# Antibody swaps against an Mrr domain protein

The target is a restriction endonuclease type IV Mrr domain-containing protein from Gammaproteobacteria, possibly a single domain of it.

Target sequence: MVLVEVKKTPAKTGLNTVEDFQEKVEAYRRLFPEKTILPAVLSLGGFTKEAKPFCDAQGIAIAEQIEHY

Starting antibody Fv, numbered sequentially along each chain: VH: EVKLDETGGGLVQPGRPMKLSCVASGFTFSDFLMNWVRQSPEKGLEWVAQILSKFSGYETYYSDSVKGRFTISRDDSKSSVYLQMNNLRVEDMGIYYCTGLWREDDYWGQGTSVTVSS VL: DVVMTQTPLSLPVSLGDQASISCRSSQSDDSRSPVYLLRWYLQKPGQSPKVLIYKASNRASGVPDRFSGSGSGTDFTLKISRVEAEDLGVYFCSQMHSAEITFGGGTKLEIK

A model of the two together, with the target as the first chain:
């Protein structure tokens, strides 16, 4: 199961946003304990220096740009 | 079996440089962030530096006590993380561990001792 | 900056006793990071720290069930239901906020 959050605004995605996303990931893991959960956050504005280590430690995939072509 | 092996410690005079190395095995090294943590009797366990995985673009982070003097780096082809320490001070002495902080586990090497003596 | 306050600093016990160690994070009450990244370690003499508990309450692989972690928000507790000789050493809590890992000052569990 892939859980993706997409942030299309130019603002950087911060620590509170990725913490809120992790709460959703953990809720899905409790609902579907036999499934592998692949969490990801896509943020057009990128990530703050505070958010990146949290995502890396939790195994949340990140991407900072969406190609337009 | 996960294994982390620190080397490069020893005796150094204040103001001199030293480079620490850590070789990892038993896991896909490039998938995980790595840290250096040091331990002294006076200050206990102290985080020094972090380098993120390739997924996060190898971003680096430093404690305020070492910014501008220390550089963390990694070579995923050698499953290795490094700490270049410049302008060493007496307060930098201690046992230096490389560690991985991962969601369900972390692993620590045995540590390498750094003695800074005038 | 985050400060981890750990109590007591020394905990003398007899074998078979229950032991309880507290850890408090100075991080804001509205953050969930301490729960997700809160860990407990045991360091035995001459060894590196080894993780006992991750995510505040989950036992790491191979950790006996006499160890339990609990807590939420900024207050966390490690309990040992029946202390054995192999449990002696220094216990640390830690959390990661941003990239910074902050450790408690340690609790020495020792025979009285």

All structures and binding effects described here are computed, and none is measured.

## Heavy L to S at 33, E to L at 59 and R to L at 103

The first candidate swaps heavy L to S at position 33, E to L at position 59 and R to L at position 103. Relative to the parent sequence, it is predicted to bind far worse.

In the parent, heavy L33 rests against target D56 and A57, heavy E59 forms a salt bridge with target K52, and the backbone of heavy R103 hydrogen bonds to that of target A57. The candidate has no reliably modelled placement, so its contacts are unknown. Losing nonpolar bulk and a charge pair together is a plausible cause, but no single swap can be blamed, and none is kept.

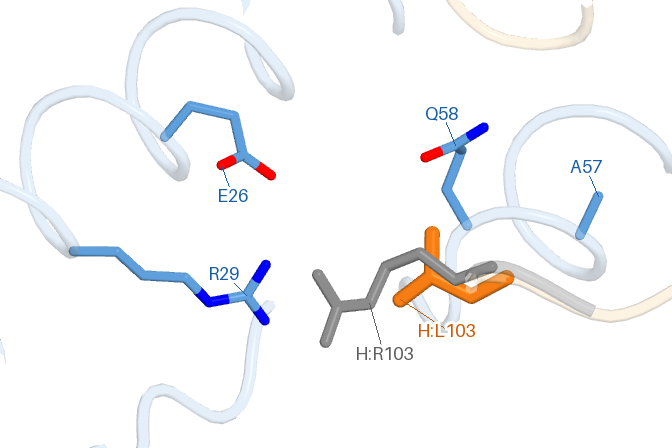
Heavy R to L at position 103 beside target E26, R29, A57 and Q58, with the old side chain gray, the new one orange and target residues blue. Only one of the repeated predictions is pictured each time, with dashes for its possible hydrogen bonds; the description keeps to bonds found in a majority of the models.

## Heavy Q to W at 50 and S to Y at 53, light K to R at 55

This candidate combines heavy Q to W at position 50, heavy S to Y at position 53 and light K to R at position 55. Its predicted binding trails that of the parent sequence by a wide margin.

Originally, heavy Q50 only grazes target P53, heavy S53 hydrogen bonds to target D56 through both backbone and side chain, and light K55 pairs with target E26. Again the modelled complex is too uncertain to read. Arginine preserves the positive charge, while the large rings may crowd CDR-H2, though this candidate cannot separate their effects. The parent stands.

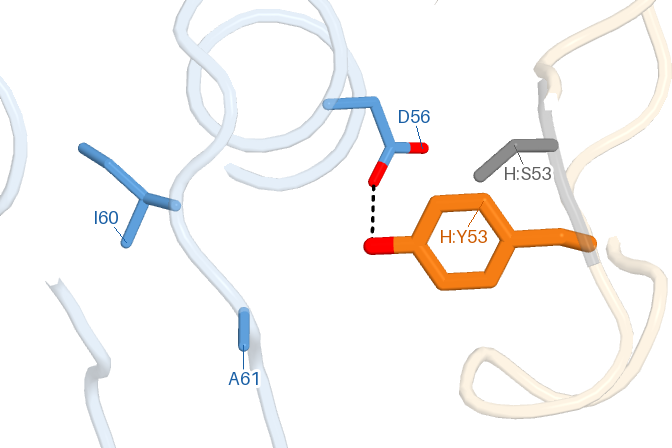
Heavy S to Y at position 53, with target D56, I60 and A61.

## Light L to F at 37

Introduce L to F at position 37 of the light chain, and the prediction is an improvement in binding.

The leucine, in CDR-L1, contacts target F54. Phenylalanine holds that contact and also reaches target A57 and Q58 along the same helix. The broader ring probably covers this partly nonpolar surface more completely. Light F37 joins the parent sequence.

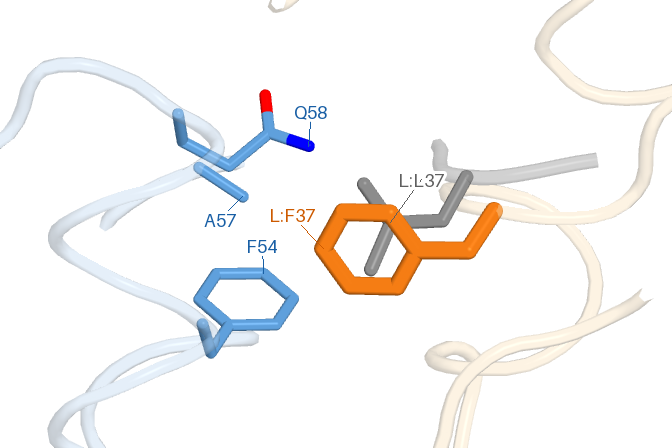
Light L to F at position 37, with target F54, A57 and Q58.

## Heavy W to R at 102

What W to R at position 102 of the heavy chain does to predicted binding is strengthen it.

The direct contacts explain little: in CDR-H3, tryptophan skims target A57, and arginine skims A57 and G59. Elsewhere, heavy L101 settles against target A57 and heavy S56 against target I62, while heavy R103 leaves target G59 and lies near the like-charged R29. The benefit may come from a reseated loop or from added positive charge near an acidic surface. Heavy R102 is carried forward.

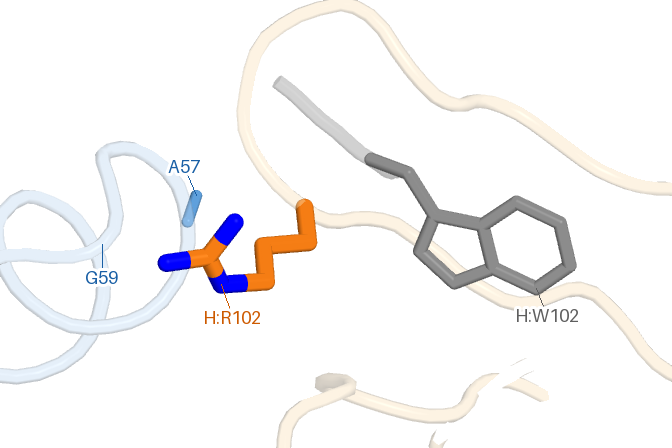
Heavy W to R at position 102, with target A57 and G59.

## Light S to G at 98

The candidate with S to G at position 98 of the light chain is expected to bind about as tightly as the parent sequence.

Serine in CDR-L3 lies against target E50. Glycine makes only faint contact with target K49, E50 and P53, while neighbouring light H97 picks up target L15. The serine side chain seems dispensable, but the parent is left unchanged.

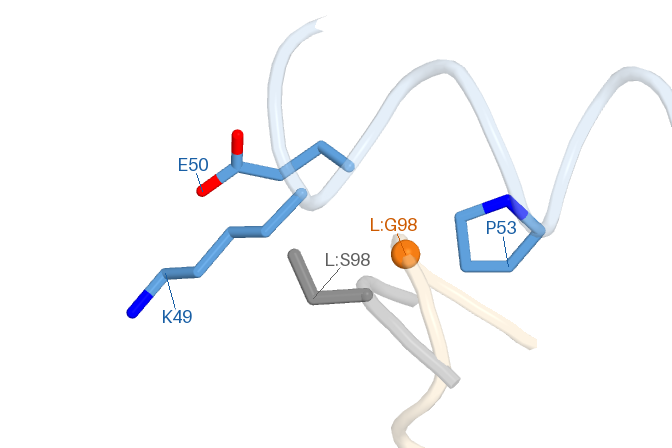
Light S to G at position 98, with target K49, E50 and P53.

## Heavy E to D at 59

Relative to the parent sequence, heavy E to D at position 59 probably binds the same.

Both acids form the salt bridge with target K52, whose flexible side chain can presumably accommodate the shorter partner. Heavy Y61 gains a hydrogen bond to the backbone of target K49, and heavy S56 trades its contact with target I62 for a backbone hydrogen bond to K52. These shifts bring no net benefit, so E59 stays.

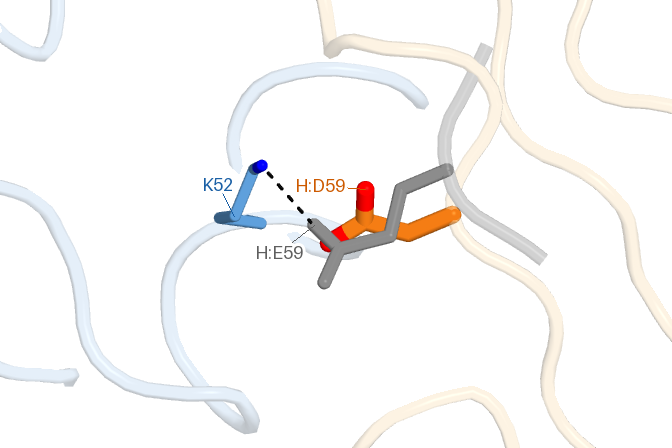
Heavy E to D at position 59, with target K52.

## Heavy F to M at 55 and S to R at 56, light Y to I at 36

Here the swaps are heavy F to M at position 55, heavy S to R at position 56 and light Y to I at position 36. Modelled binding falls behind that of the parent sequence.

Heavy M55 loses the phenylalanine's marginal contact with target D56 and I62. Heavy R56 replaces serine's hydrogen bond to target D56 with a salt bridge and bonds to the backbone of target C55 and I60. Light I36 keeps target F54 but exchanges Q22 for Q58, while light R32 loses its bond to the target N16 backbone and its salt bridge with E19. The losses around CDR-L1 may outweigh the heavy-chain gains, though no swap is isolated. All three are dropped.

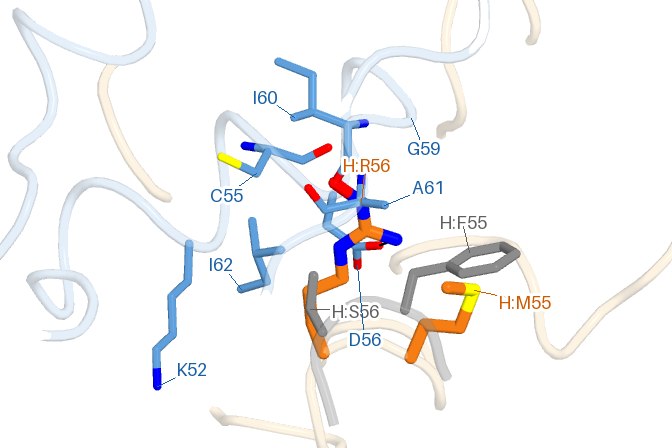
Heavy S to R at position 56 and F to M at position 55, with target residues including C55, D56, I60 and I62.

## Heavy S to Y at 53

Introduce S to Y at position 53 of the heavy chain on its own, and the result is a steep decline in predicted binding.

The backbone hydrogen bond to target D56 survives, but the side-chain bond gives way to a ring lying against the aspartate. Heavy S56 also stops nestling against D56. A small hydroxyl side chain appears to fit this carboxylate in a way that the much longer tyrosine cannot. This swap could by itself account for the second candidate's result, and S53 is retained.

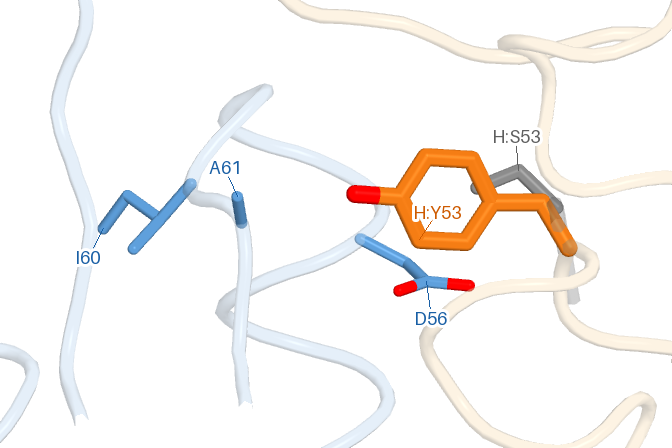
Heavy S to Y at position 53, with target D56, I60 and A61.

## Heavy S to R at 56, light R to G at 32 and F to L at 37

This candidate carries heavy S to R at position 56, light R to G at position 32 and light F to L at position 37. Their joint effect on computed binding is to weaken it sharply.

Heavy R56 again bridges to target D56 and bonds to the I60 backbone. Light R32 in the parent forms salt bridges with target E19, D20 and E23, whereas glycine merely brushes N16 and E19. Light S33 also loses its side-chain bond to E19, and light L37 gives up target Q58.

Leaving the acidic patch without its arginine is a likely cost, but it comes mixed with the reversal of an earlier gain and the unknown effect of heavy R56. The parent is kept.

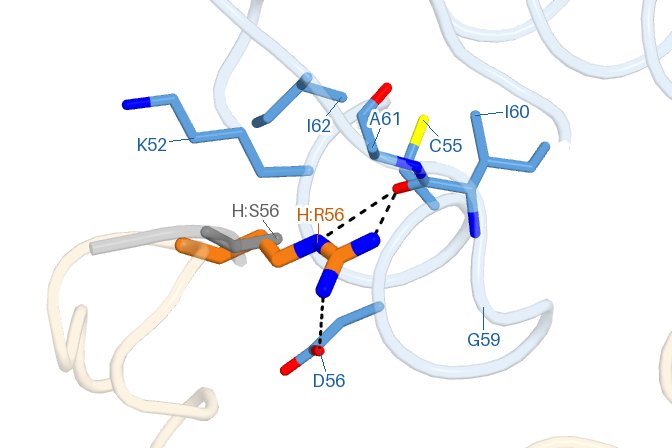
Heavy S to R at position 56, with target residues including C55, D56, I60 and I62.

## Heavy F to Y at 55

The candidate with F to Y at position 55 of the heavy chain is predicted to bind about as well as the parent sequence.

Phenylalanine sits at the fringe of target D56 and I62. Tyrosine leans on target A61, and its backbone hydrogen bonds to that of I62. These added contacts with the target strand do not translate into a gain, and F55 remains.

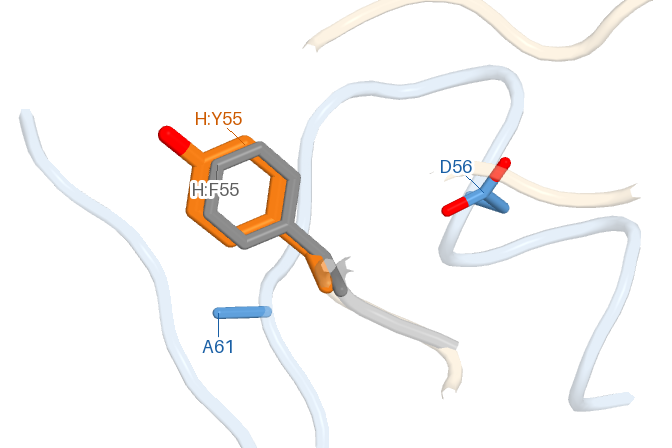
Heavy F to Y at position 55, with target D56 and A61.

## Heavy L to N at 33, light K to Y at 55 and S to Q at 98

Relative to the parent sequence, a candidate with heavy L to N at position 33, light K to Y at position 55 and light S to Q at position 98 probably binds much worse.

Heavy N33 hydrogen bonds to target D56 but gives up leucine's close fit against D56 and A57. Light Y55 replaces the salt bridge to target E26 with hydrogen bonds to Q22 and Q58, and heavy R103 now pairs with E26. Light Q98 still meets target E50. Meanwhile, light F37 loses target Q58 and light R32 loses its bond to the N16 backbone.

The new polar contacts may be poor compensation for the original fit. Both candidates that make heavy position 33 polar fare badly, though neither tests it alone. These swaps are discarded.

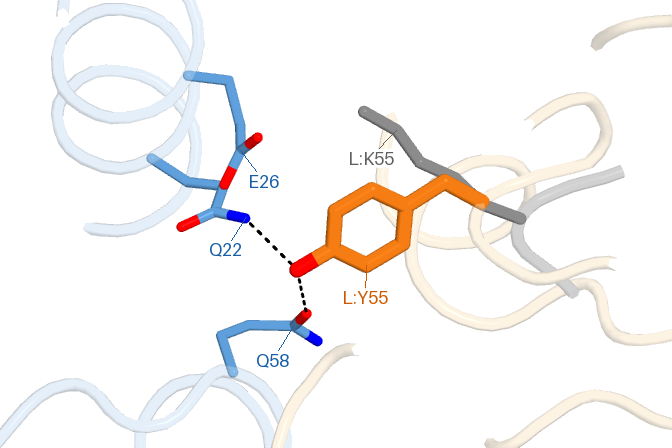
Light K to Y at position 55, with target Q22, E26 and Q58.

## Heavy L to D at 101

With L to D at position 101 of the heavy chain, predicted binding is below that of the parent sequence.

Leucine sits against target A57, which aspartate hardly reaches. An alanine methyl group offers a carboxylate nothing in return for shedding water, so a nonpolar side chain likely suits this spot better. L101 stays.

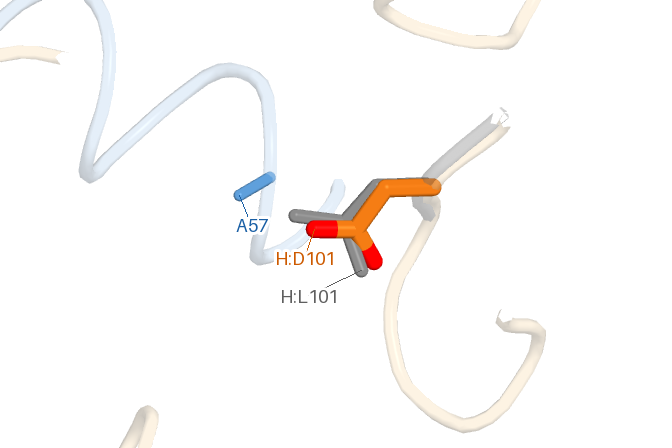
Heavy L to D at position 101, with target A57.

## Heavy R to A at 102

Introduce R to A at position 102 of the heavy chain, and the expected result is a drop in binding.

Arginine's faint contacts with target A57 and G59 disappear. Heavy S56 loses target I62 and heavy E59 fits less closely against target K52, although heavy Y61 gains K49. Since arginine outperforms both tryptophan and alanine, neither bulk nor its removal explains the preference. Charge or an indirect effect on the loops is more plausible, and R102 is kept.

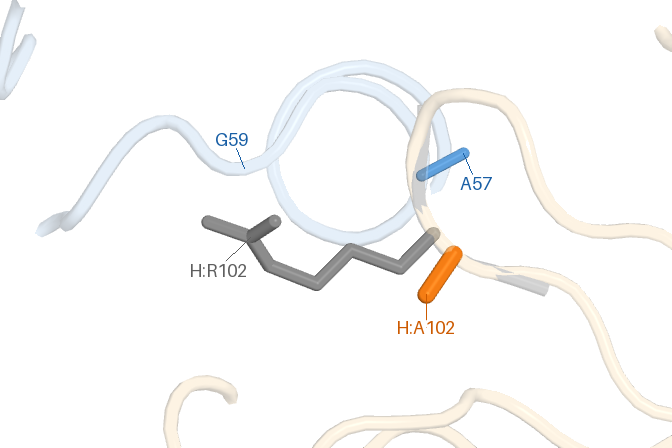
Heavy R to A at position 102, with target A57 and G59.

## Heavy S to N at 56 and Y to G at 58, light S to G at 98

This candidate swaps heavy S to N at position 56, heavy Y to G at position 58 and light S to G at position 98. Together they strengthen predicted binding.

Heavy N56 preserves serine's contacts with target D56 and I62 and adds hydrogen bonds to the backbone of I60 and I62. An amide can both donate and accept, which suits exposed backbone. Heavy position 58 has no lasting target contact as either residue, and light G98 eases away from target E50.

The light swap alone made little difference, which points toward the heavy pair. The new bonds are an appealing explanation, but glycine may also help CDR-H2 bend into place. All three enter the parent sequence.

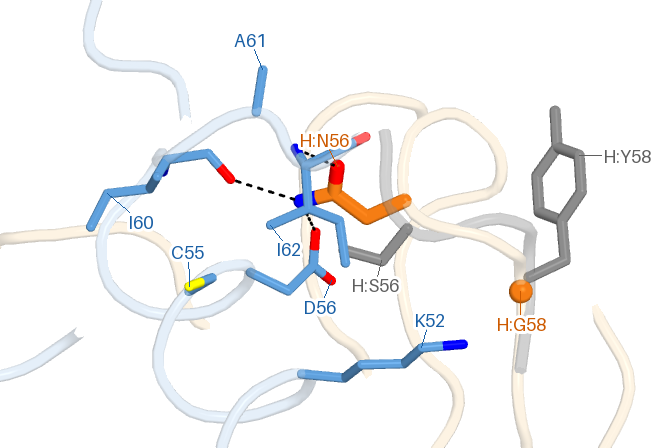
Heavy S to N at position 56 and Y to G at position 58, with target residues including D56, I60 and I62.

## Heavy F to S at 55

The candidate with F to S at position 55 of the heavy chain is modelled to bind about as tightly as the parent sequence.

In this parent, phenylalanine lies against target A61, whereas serine only glances off I62. With both tyrosine and serine tolerated, the ring appears to contribute little. The swap is not adopted.

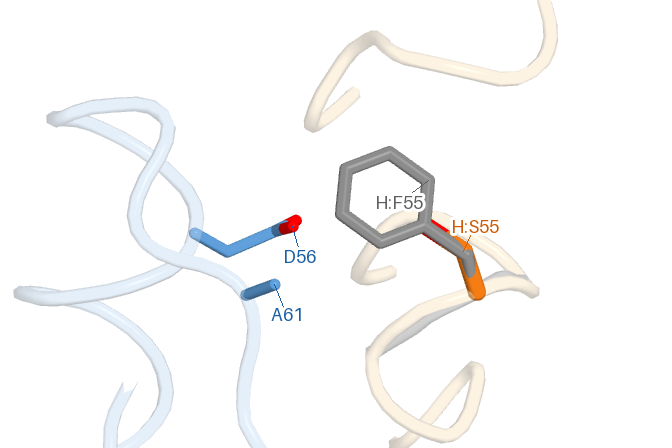
Heavy F to S at position 55, with target D56 and A61.

## The resulting design

The best design overall carries heavy N56, G58 and R102 with light F37 and G98. It is predicted to bind far better than the starting antibody, and its interface is modelled with confidence.

Final sequence: VH: EVKLDETGGGLVQPGRPMKLSCVASGFTFSDFLMNWVRQSPEKGLEWVAQILSKFNGGETYYSDSVKGRFTISRDDSKSSVYLQMNNLRVEDMGIYYCTGLRREDDYWGQGTSVTVSS VL: DVVMTQTPLSLPVSLGDQASISCRSSQSDDSRSPVYFLRWYLQKPGQSPKVLIYKASNRASGVPDRFSGSGSGTDFTLKISRVEAEDLGVYFCSQMHGAEITFGGGTKLEIK

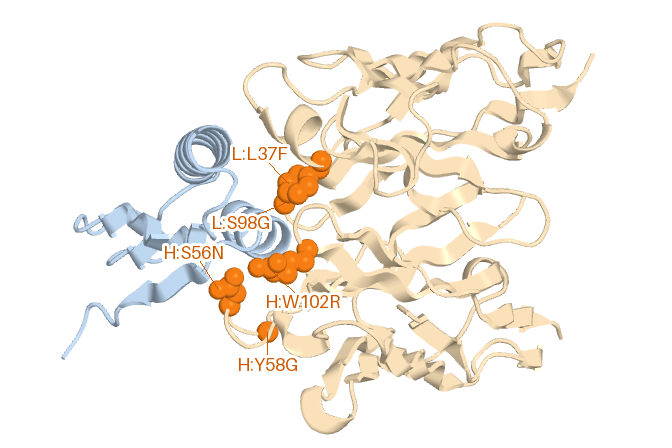
The whole final complex, with the target pale blue, the binder pale orange and side chains that differ from the start as orange spheres.

## What the predictions favor

The interface centres on the target helix spanning K52 to Q58. The predictions favor small polar side chains at target D56: serine at heavy 53 and, as part of a combined change, asparagine at heavy 56, which also reaches the I60 and I62 backbone. Around target F54 and A57 they favor nonpolar cover, with phenylalanine at light 37 and leucine at heavy 101. Heavy L33 adds to that cover, while heavy L52 and Y61 and light M96 and A99 surround target P53.

Complementary charges complete the modelled interface. Light R32 faces target E19, D20 and E23, light K55 faces target E26, and either acid at heavy 59 serves target K52. The case for keeping these charges rests on contacts and combined swaps. Arginine at heavy 102 is favored in single swaps, despite minimal direct contact.

Heavy 55 and light 98 look tolerant of change. The clearest things to avoid are tyrosine at heavy 53, aspartate at heavy 101 and a return to tryptophan or a cut to alanine at heavy 102. More tentatively, the predictions argue against stripping the basic light-chain residues or making heavy 33 polar, even when new hydrogen bonds appear in exchange.